# Editing an antibody Fv against a transposase

The starting design was an antibody Fv that sat against a largely helical surface of a transposase, with heavy-chain CDR3 at the centre of the interface. Nothing was measured experimentally: all structures and effects on binding were computational predictions.

Target sequence: MITNPIAFEKDKLIRSVYSKQKDIAALLLKHRNRQEVAHLVYKWQTHKNFFMQNAAVTKIPLDELKDRHKQVTQLLEQVELYTIK

Starting design: VH: QVQLVQSGAEVKKPGASVKVSCKASGYNITYFGMNWMRQAPGQGLEWMGWINHKSGKTTYADKFQGRVTFTLDTSISTAYMELSRLRSDDTAVYYCARNFPWFDAFDYWGQGTLVTVSS VL: DVVMTQSPLSLPVTLGQPASISCRSSQSLYSEYLGNALHWYLQKPGQSPQLLIYLASERLSGVPDRFSGSGSGTDFTLKISRVEAEDVGVYYCMQFLQDPKTFGQGTKLEIK

Folding the sequences together gives this model.
Amino acid sequence: MITNPIAFEKDKLIRSVYSKQKDIAALLLKHRNRQEVAHLVYKWQTHKNFFMQNAAVTKIPLDELKDRHKQVTQLLEQVELYTIK
Amino acid sequence: QVQLVQSGAEVKKPGASVKVSCKASGYNITYFGMNWMRQAPGQGLEWMGWINHKSGKTTYADKFQGRVTFTLDTSISTAYMELSRLRSDDTAVYYCARNFPWFDAFDYWGQGTLVTVSS
Amino acid sequence: DVVMTQSPLSLPVTLGQPASISCRSSQSLYSEYLGNALHWYLQKPGQSPQLLIYLASERLSGVPDRFSGSGSGTDFTLKISRVEAEDVGVYYCMQFLQDPKTFGQGTKLEIK
């Protein structure tokens, strides 16, 4: 059972990961006509955070969750870069 | 650039089967799932189900369970829908549509395939 | 199954006038992970359906800004601020919260 401070930080990270996933999906859909977007959709779908299950997410160690949050943040930045152009 | 091109119209007798093809171009078919819909003459759209691009796993609407099969041949970038034991109320235009993931948006549609079932 | 109910089913409109199409679901379509799980499609005469509005309110790229979507939960609206001739067709809402995906009955927009 996770203590309140750890559970609180994990909840914040989990919510942030899902929010960034939603932002990625929205940008990729908006710009779906660009050739490189199909590859970005594939990369996004194979990304570890896309496969997170609700039932399994609370068991992810905090350090791994921080790493996943960093990875999804970097992916969103990549998607934003390709879609601004 | 993205295009879904379906096979031509079919006329079938009750009890027969039909297999509609949907050839994808302008993208890699293994990146997106494929949905199938139908539309009876003068009627609305009806979702039949979909096939997942990675697993090949299918989901069929209950109404079609046991009569419909979706398959994917990635070597020729083609999705298939086969409907068996046809009846006159299966007369419809059948559509394939690409599944944009997370939001399940059907962002590109085939041109439709008219299947007429008459005795 | 989630039942989607559109009104009106037939919508004659004078060119240049506004149009409003209602879509109601039998249960809430809100998900904290997806937002409002509803899309709008337009099927022009003789054509395949095309995605118009996603997530209840987001216009797909290339869709004119005279189209707007709104609503949440169970009640959704598509509005056209000034109807043009190319807007003729049948408008469908679709829920994607759960399988089976279900469409409204369609609203046929015509110029009178």

With each chain numbered sequentially, heavy-chain Phe100, Pro101, Trp102 and Phe103 covered a patch that included target Ala25, Leu28, Leu29, Val41 and Trp44. Heavy-chain Tyr31 rested on target Ala38 and Tyr42, while light-chain Tyr54 and Leu60 met target Leu29. Each mutant was compared with the parent sequence, meaning the best design up to that point.

## Mutant 1

Heavy-chain Pro101Gly had a negative predicted effect. Proline had rested against target Val41, Trp44 and Gln45, which glycine only grazed. The pose shifted and heavy-chain Trp102 lost target Ala25 and Phe50, suggesting that the rigid proline had helped position its bulky neighbour.

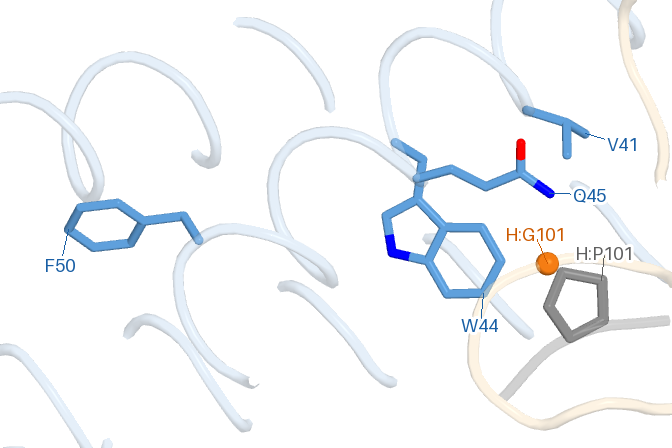
Heavy-chain Pro101Gly beside target Val41, Trp44 and Gln45, with the old side chain gray, the new one orange and target residues blue. Here and below, any dashes link polar atoms that lie close in one sampled model; a bond that most other predictions lack is treated as absent in the text.

## Mutant 2

The predicted effect of heavy-chain Lys54Arg was neutral. Both side chains were positively charged and only brushed target Thr46 and Phe51, so the exchange altered little.

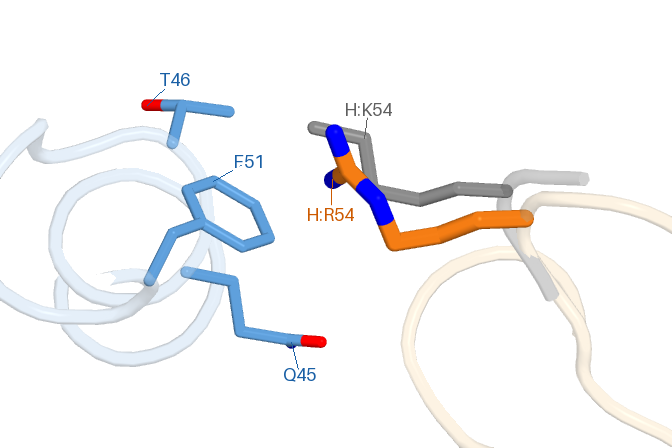
Heavy-chain Lys54Arg near target Gln45, Thr46 and Phe51.

## Mutant 3

Light-chain Glu58Asp was neutral in the prediction. Neither acid made a consistent target contact, and a new salt bridge between light-chain Glu32 and target Arg15 brought no evident benefit.

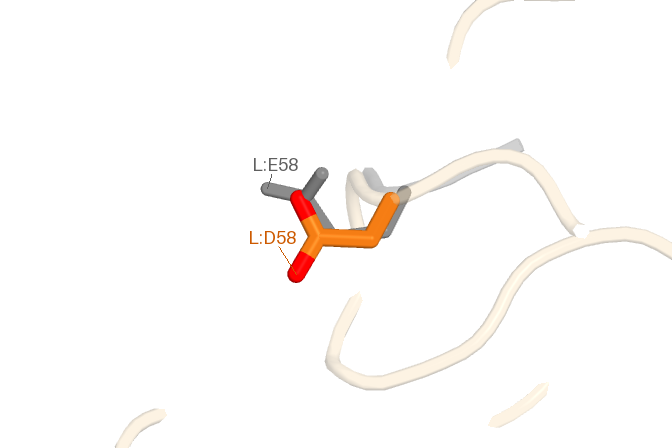
Light-chain Glu58Asp, with no target residue near enough to draw.

## Mutant 4

Heavy-chain Pro101Gly and Trp102Phe together had a positive predicted effect, and this mutant became the parent sequence. The pose shifted: Phe102 kept tryptophan's contacts with target Gln21 and Trp44 but exchanged Tyr18, Ala25 and Phe50 for Lys48 and Phe51. Heavy-chain His53 and Lys54 settled against target Tyr42. Because Gly101 alone had been unfavourable, the smaller ring apparently suited the more flexible loop, although Phe102 was never tried beside proline.

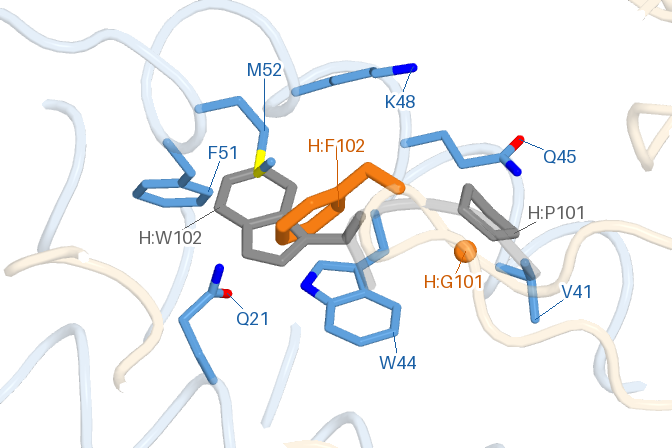
Heavy-chain Pro101Gly and Trp102Phe near target Gln21, Trp44, Lys48 and Phe51, with the old binder laid onto the new pose.

## Mutant 5

For heavy-chain Lys54Gln with Gly101Phe, the predicted effect was strongly negative. Gln54 traded packing on target Tyr42 for a hydrogen bond to Asn49, and Phe101 reached target Lys48 and Met52. In the shifted pose, other heavy-chain contacts with target Ala38, His39 and Tyr42 disappeared. The added ring may have displaced the loop, but neither edit was isolated.

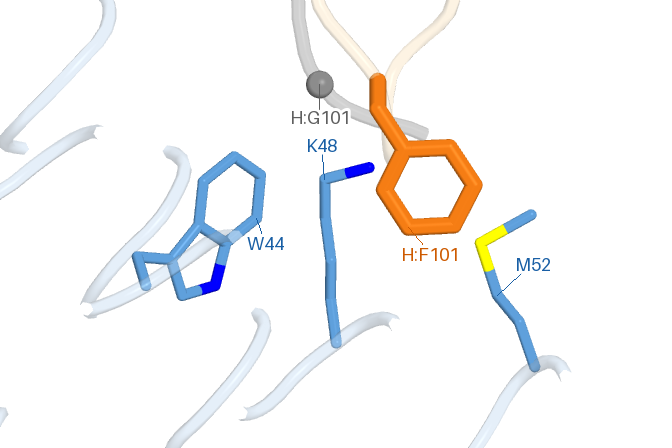
Heavy-chain Gly101Phe near target Trp44, Lys48 and Met52, with the old binder laid onto the new pose.

## Mutant 6

Heavy-chain Phe103Gly produced a strongly negative predicted effect. The ring had lain against target Ala25 and Trp44, and without it the Fv could not be placed reliably. Lost hydrophobic packing and excess loop flexibility were both plausible causes.

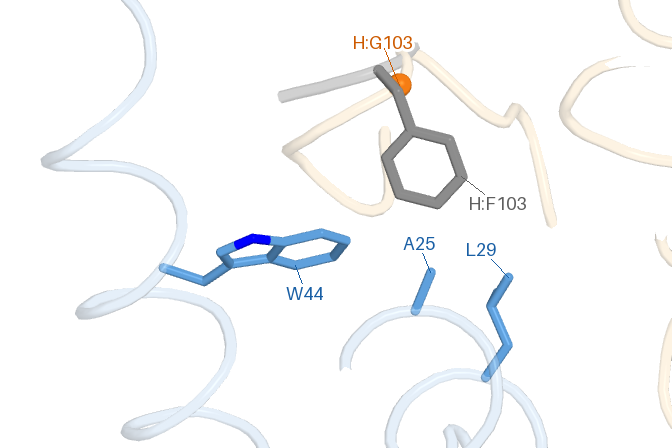
Heavy-chain Phe103Gly laid onto the earlier pose, near target Ala25, Leu29 and Trp44.

## Mutant 7

With heavy-chain Phe100Ser, the predicted effect was strongly negative. Phenylalanine had spanned target Leu28, Leu29, Arg32 and Val41, whereas serine only skimmed Leu29 and Val41. Heavy-chain Phe102 also left target Lys48 and Phe51 for Ala25 and Leu28. A small polar residue apparently could not cover this mostly hydrophobic patch.

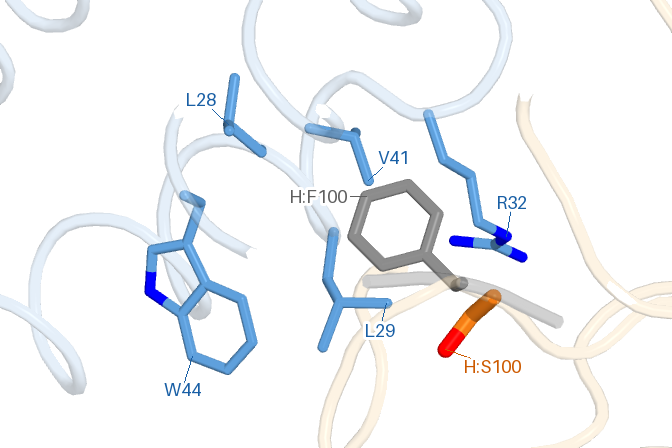
Heavy-chain Phe100Ser among target Leu28, Leu29, Arg32 and Val41.

## Mutant 8

Heavy-chain Phe100Tyr, combined with light-chain Tyr54Arg and Ser61Asn, had a strongly negative predicted effect. No dependable pose emerged. Both original rings had touched target Leu29, and Ser61 had touched target Lys30. A hydroxyl in the hydrophobic patch or an arginine near basic target residues could have been responsible.

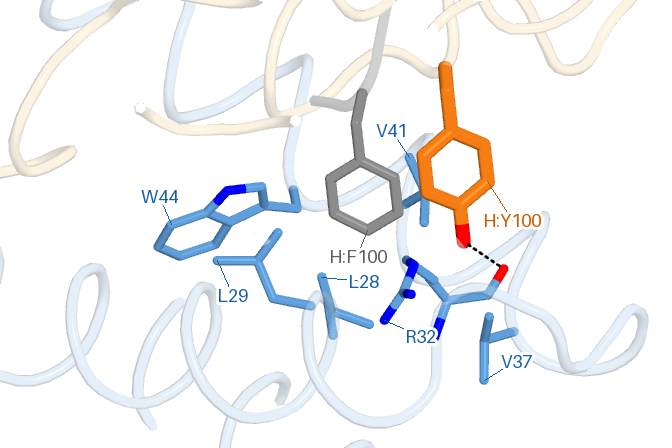
Heavy-chain Phe100Tyr among target Leu28, Leu29, Val37 and Val41.

## Mutant 9

Light-chain Tyr54Trp had a positive predicted effect and was carried forward. This framework tyrosine had met only target Leu29, while tryptophan also covered Lys22, Ala25 and Ala26. The broader ring probably helped by lying across successive turns of the helix.

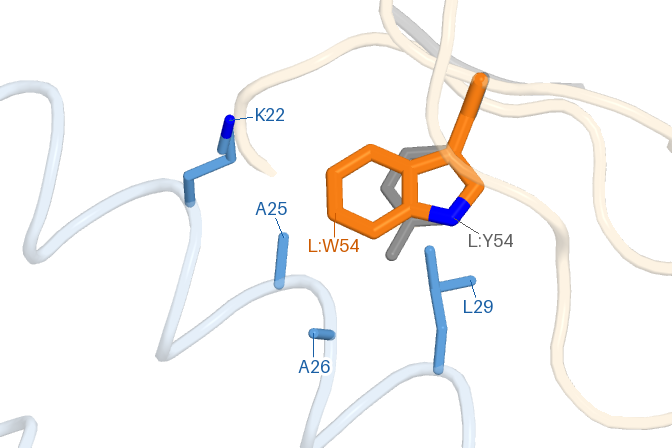
Light-chain Tyr54Trp against target Lys22, Ala25, Ala26 and Leu29.

## Mutant 10

The predicted effect of heavy-chain Tyr31Gly with Asp104Glu was negative. Tyrosine had covered target Ala38, His39 and Tyr42, but glycine scarcely reached Ala38. Glu104 preserved aspartate's salt bridge to target Lys48, making the missing ring the likelier, though unproven, cause.

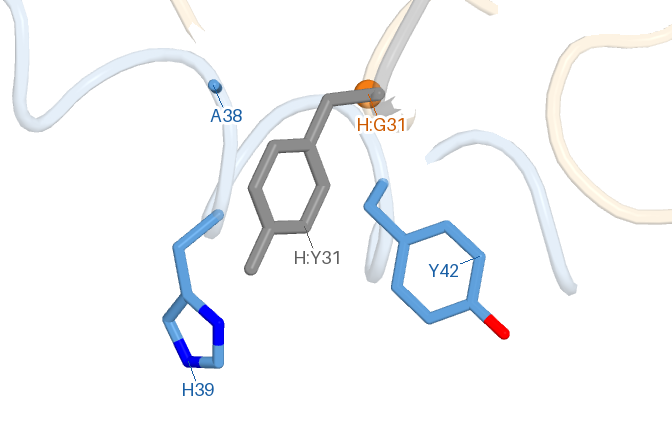
Heavy-chain Tyr31Gly beside target Ala38, His39 and Tyr42.

## Mutant 11

Light-chain Ser31His and Trp54Tyr gave a strongly negative predicted effect. Histidine gained a contact with target Tyr18, but tyrosine again reached only target Leu29. Heavy-chain Phe103 lost target Tyr18 and Gln21, and light-chain Glu32 came close to target Asp11. Repulsion between these acids may have compounded the reduced packing.

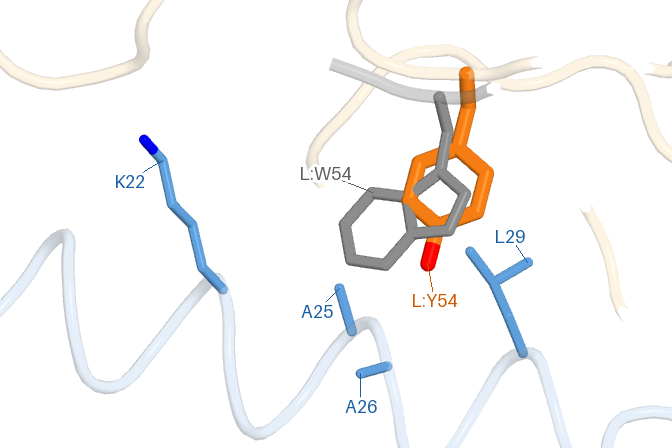
Light-chain Trp54Tyr against target Lys22, Ala25, Ala26 and Leu29.

## Mutant 12

When heavy-chain Tyr31Phe accompanied light-chain Gly35Leu and Trp54Val, the predicted effect was strongly negative. The pose was too uncertain to assign contacts. Valine presumably could not match tryptophan's coverage of the helix, and leucine may have crowded target Tyr18, but the tyrosine's lost hydroxyl could also have mattered.

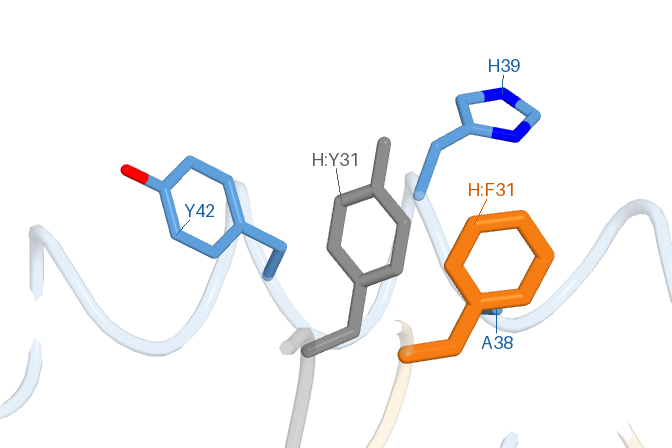
Heavy-chain Tyr31Phe beside target Ala38, His39 and Tyr42.

## Mutant 13

Light-chain Glu58Asn had a negative predicted effect. Although it had made no steady contact in the starting design, Glu58 now formed a salt bridge with target Lys22. The shorter, uncharged asparagine hardly reached that lysine, suggesting that the charge pair had become useful.

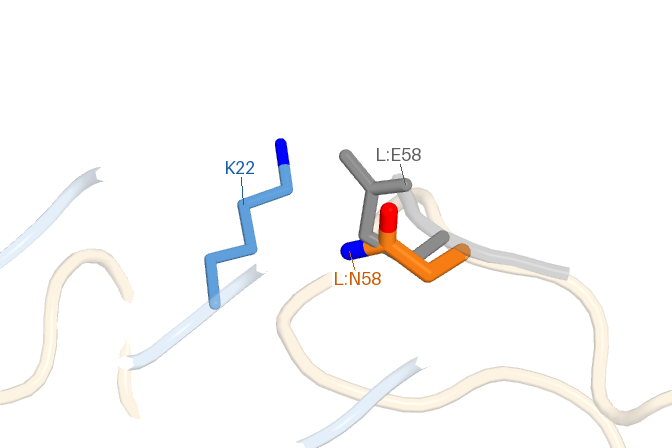
Light-chain Glu58Asn beside target Lys22.

## Mutant 14

Heavy-chain Lys54Arg, made on the current parent sequence, was predicted to be neutral. Lysine now lay against target Tyr42 and arginine did likewise, so either long basic side chain seemed to serve.

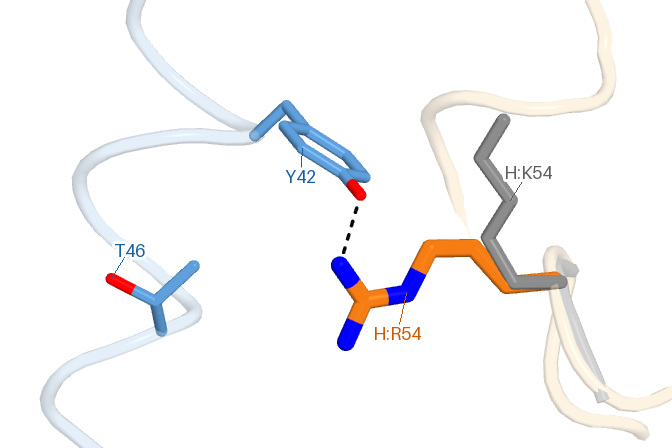
Heavy-chain Lys54Arg near target Tyr42 and Thr46.

## Mutant 15

Pairing heavy-chain Phe102Asp with light-chain Trp54Phe had a strongly negative predicted effect. Aspartate formed a salt bridge with target Lys48 but gave up the ring's packing on Gln21, Trp44, His47 and Phe51. In the shifted pose, light-chain Phe54 gained target Lys30 and lost Lys22 and Ala25. The charge pair apparently could not offset so much lost aromatic contact.

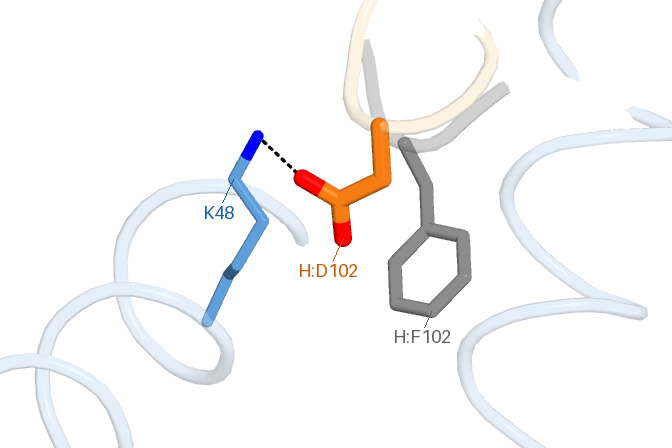
Heavy-chain Phe102Asp beside target Lys48, with the old binder laid onto the new pose.

## Mutant 16

For heavy-chain Ala105Ile with light-chain Glu32Arg and Trp54Tyr, the predicted effect was positive, and all three edits entered the parent sequence. Isoleucine reached target Leu29, where alanine had no longer made steady contact. Light-chain Arg32 lost glutamate's hydrogen bond to the target Val57 backbone but stayed against that residue and formed a salt bridge with target Asp11. Tyr54 retained only target Leu29. The added packing and complementary charge plausibly outweighed the smaller ring, though their contributions were not separated.

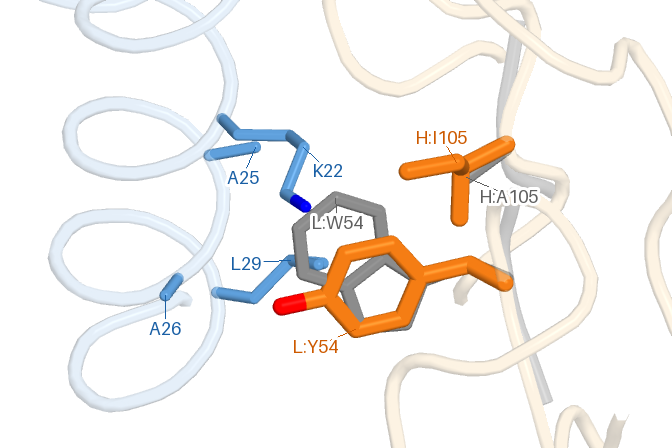
Light-chain Trp54Tyr and heavy-chain Ala105Ile near target Lys22, Ala25, Ala26 and Leu29.

## Mutant 17

Light-chain Tyr33Val had a neutral predicted effect and was not kept. Valine retained target Phe51 and Val57 and added Met52, while losing Ile14, Ala55 and a hydrogen bond to the Asn54 backbone. A smaller hydrophobic residue therefore seemed sufficient.

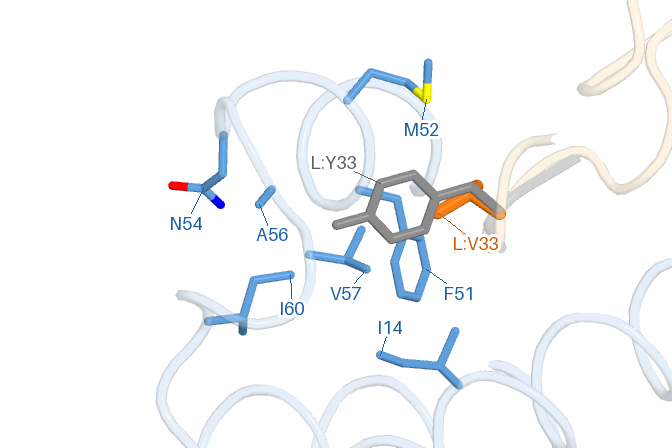
Light-chain Tyr33Val near target Ile14, Phe51, Met52, Asn54 and Val57.

## Mutant 18

The predicted effect of heavy-chain Asp104Tyr was negative. Aspartate's salt bridge with target Lys48 vanished and tyrosine found no lasting partner, implying that charge mattered more than bulk here.

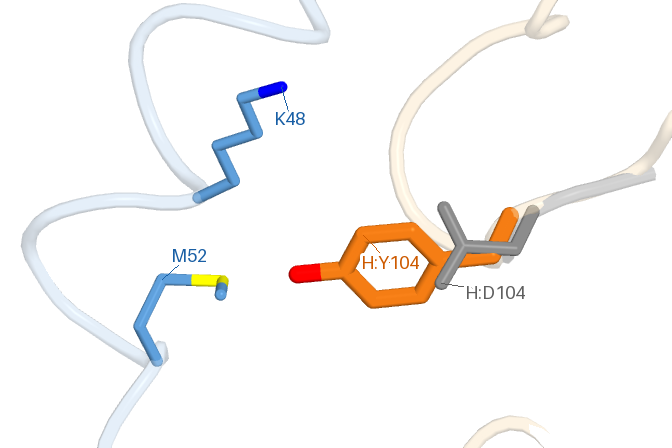
Heavy-chain Asp104Tyr near target Lys48 and Met52.

## Final design and target preferences

Mutant 16 was the best design overall, with a strongly positive predicted effect relative to the start. It carried heavy-chain Pro101Gly, Trp102Phe and Ala105Ile and light-chain Glu32Arg; light-chain position 54 had returned to tyrosine.

Final design: VH: QVQLVQSGAEVKKPGASVKVSCKASGYNITYFGMNWMRQAPGQGLEWMGWINHKSGKTTYADKFQGRVTFTLDTSISTAYMELSRLRSDDTAVYYCARNFGFFDIFDYWGQGTLVTVSS VL: DVVMTQSPLSLPVTLGQPASISCRSSQSLYSRYLGNALHWYLQKPGQSPQLLIYLASERLSGVPDRFSGSGSGTDFTLKISRVEAEDVGVYYCMQFLQDPKTFGQGTKLEIK

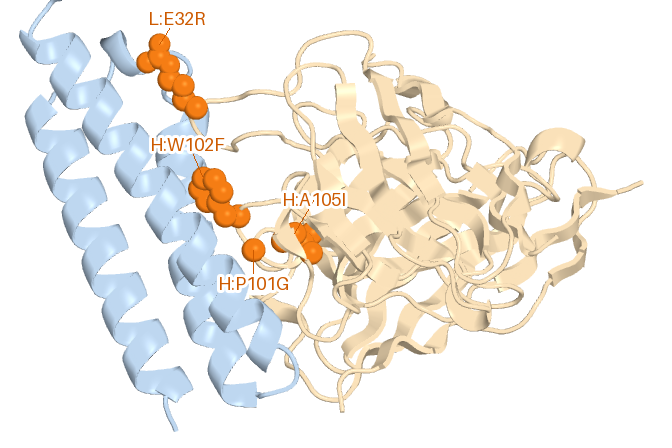
The final complex, with the target pale blue, the binder pale orange and side chains that differ from the start as orange spheres.

The predictions favoured an aromatic core in heavy-chain CDR3: Phe100 on target Leu28, Leu29 and Val41, Phe102 on target Trp44 and Phe51, and Phe103 on target Ala25 and Trp44. Heavy-chain Gly101 was favoured only alongside Phe102. The better designs also kept heavy-chain Tyr31 against target Tyr42 and covered the helix around target Leu29, using either light-chain Trp54 or light-chain Tyr54 with heavy-chain Ile105.

Around this core, the predictions favoured complementary charges: heavy-chain Asp104 for target Lys48, light-chain Glu58 for target Lys22 and, less certainly, light-chain Arg32 for target Asp11. Arginine at heavy-chain position 54 and valine at light-chain position 33 were tolerated. The predictions disfavoured small or polar replacements for the core rings, removal of either paired acid and, on evidence from combined edits only, bulky residues in place of heavy-chain Gly101 or light-chain Gly35.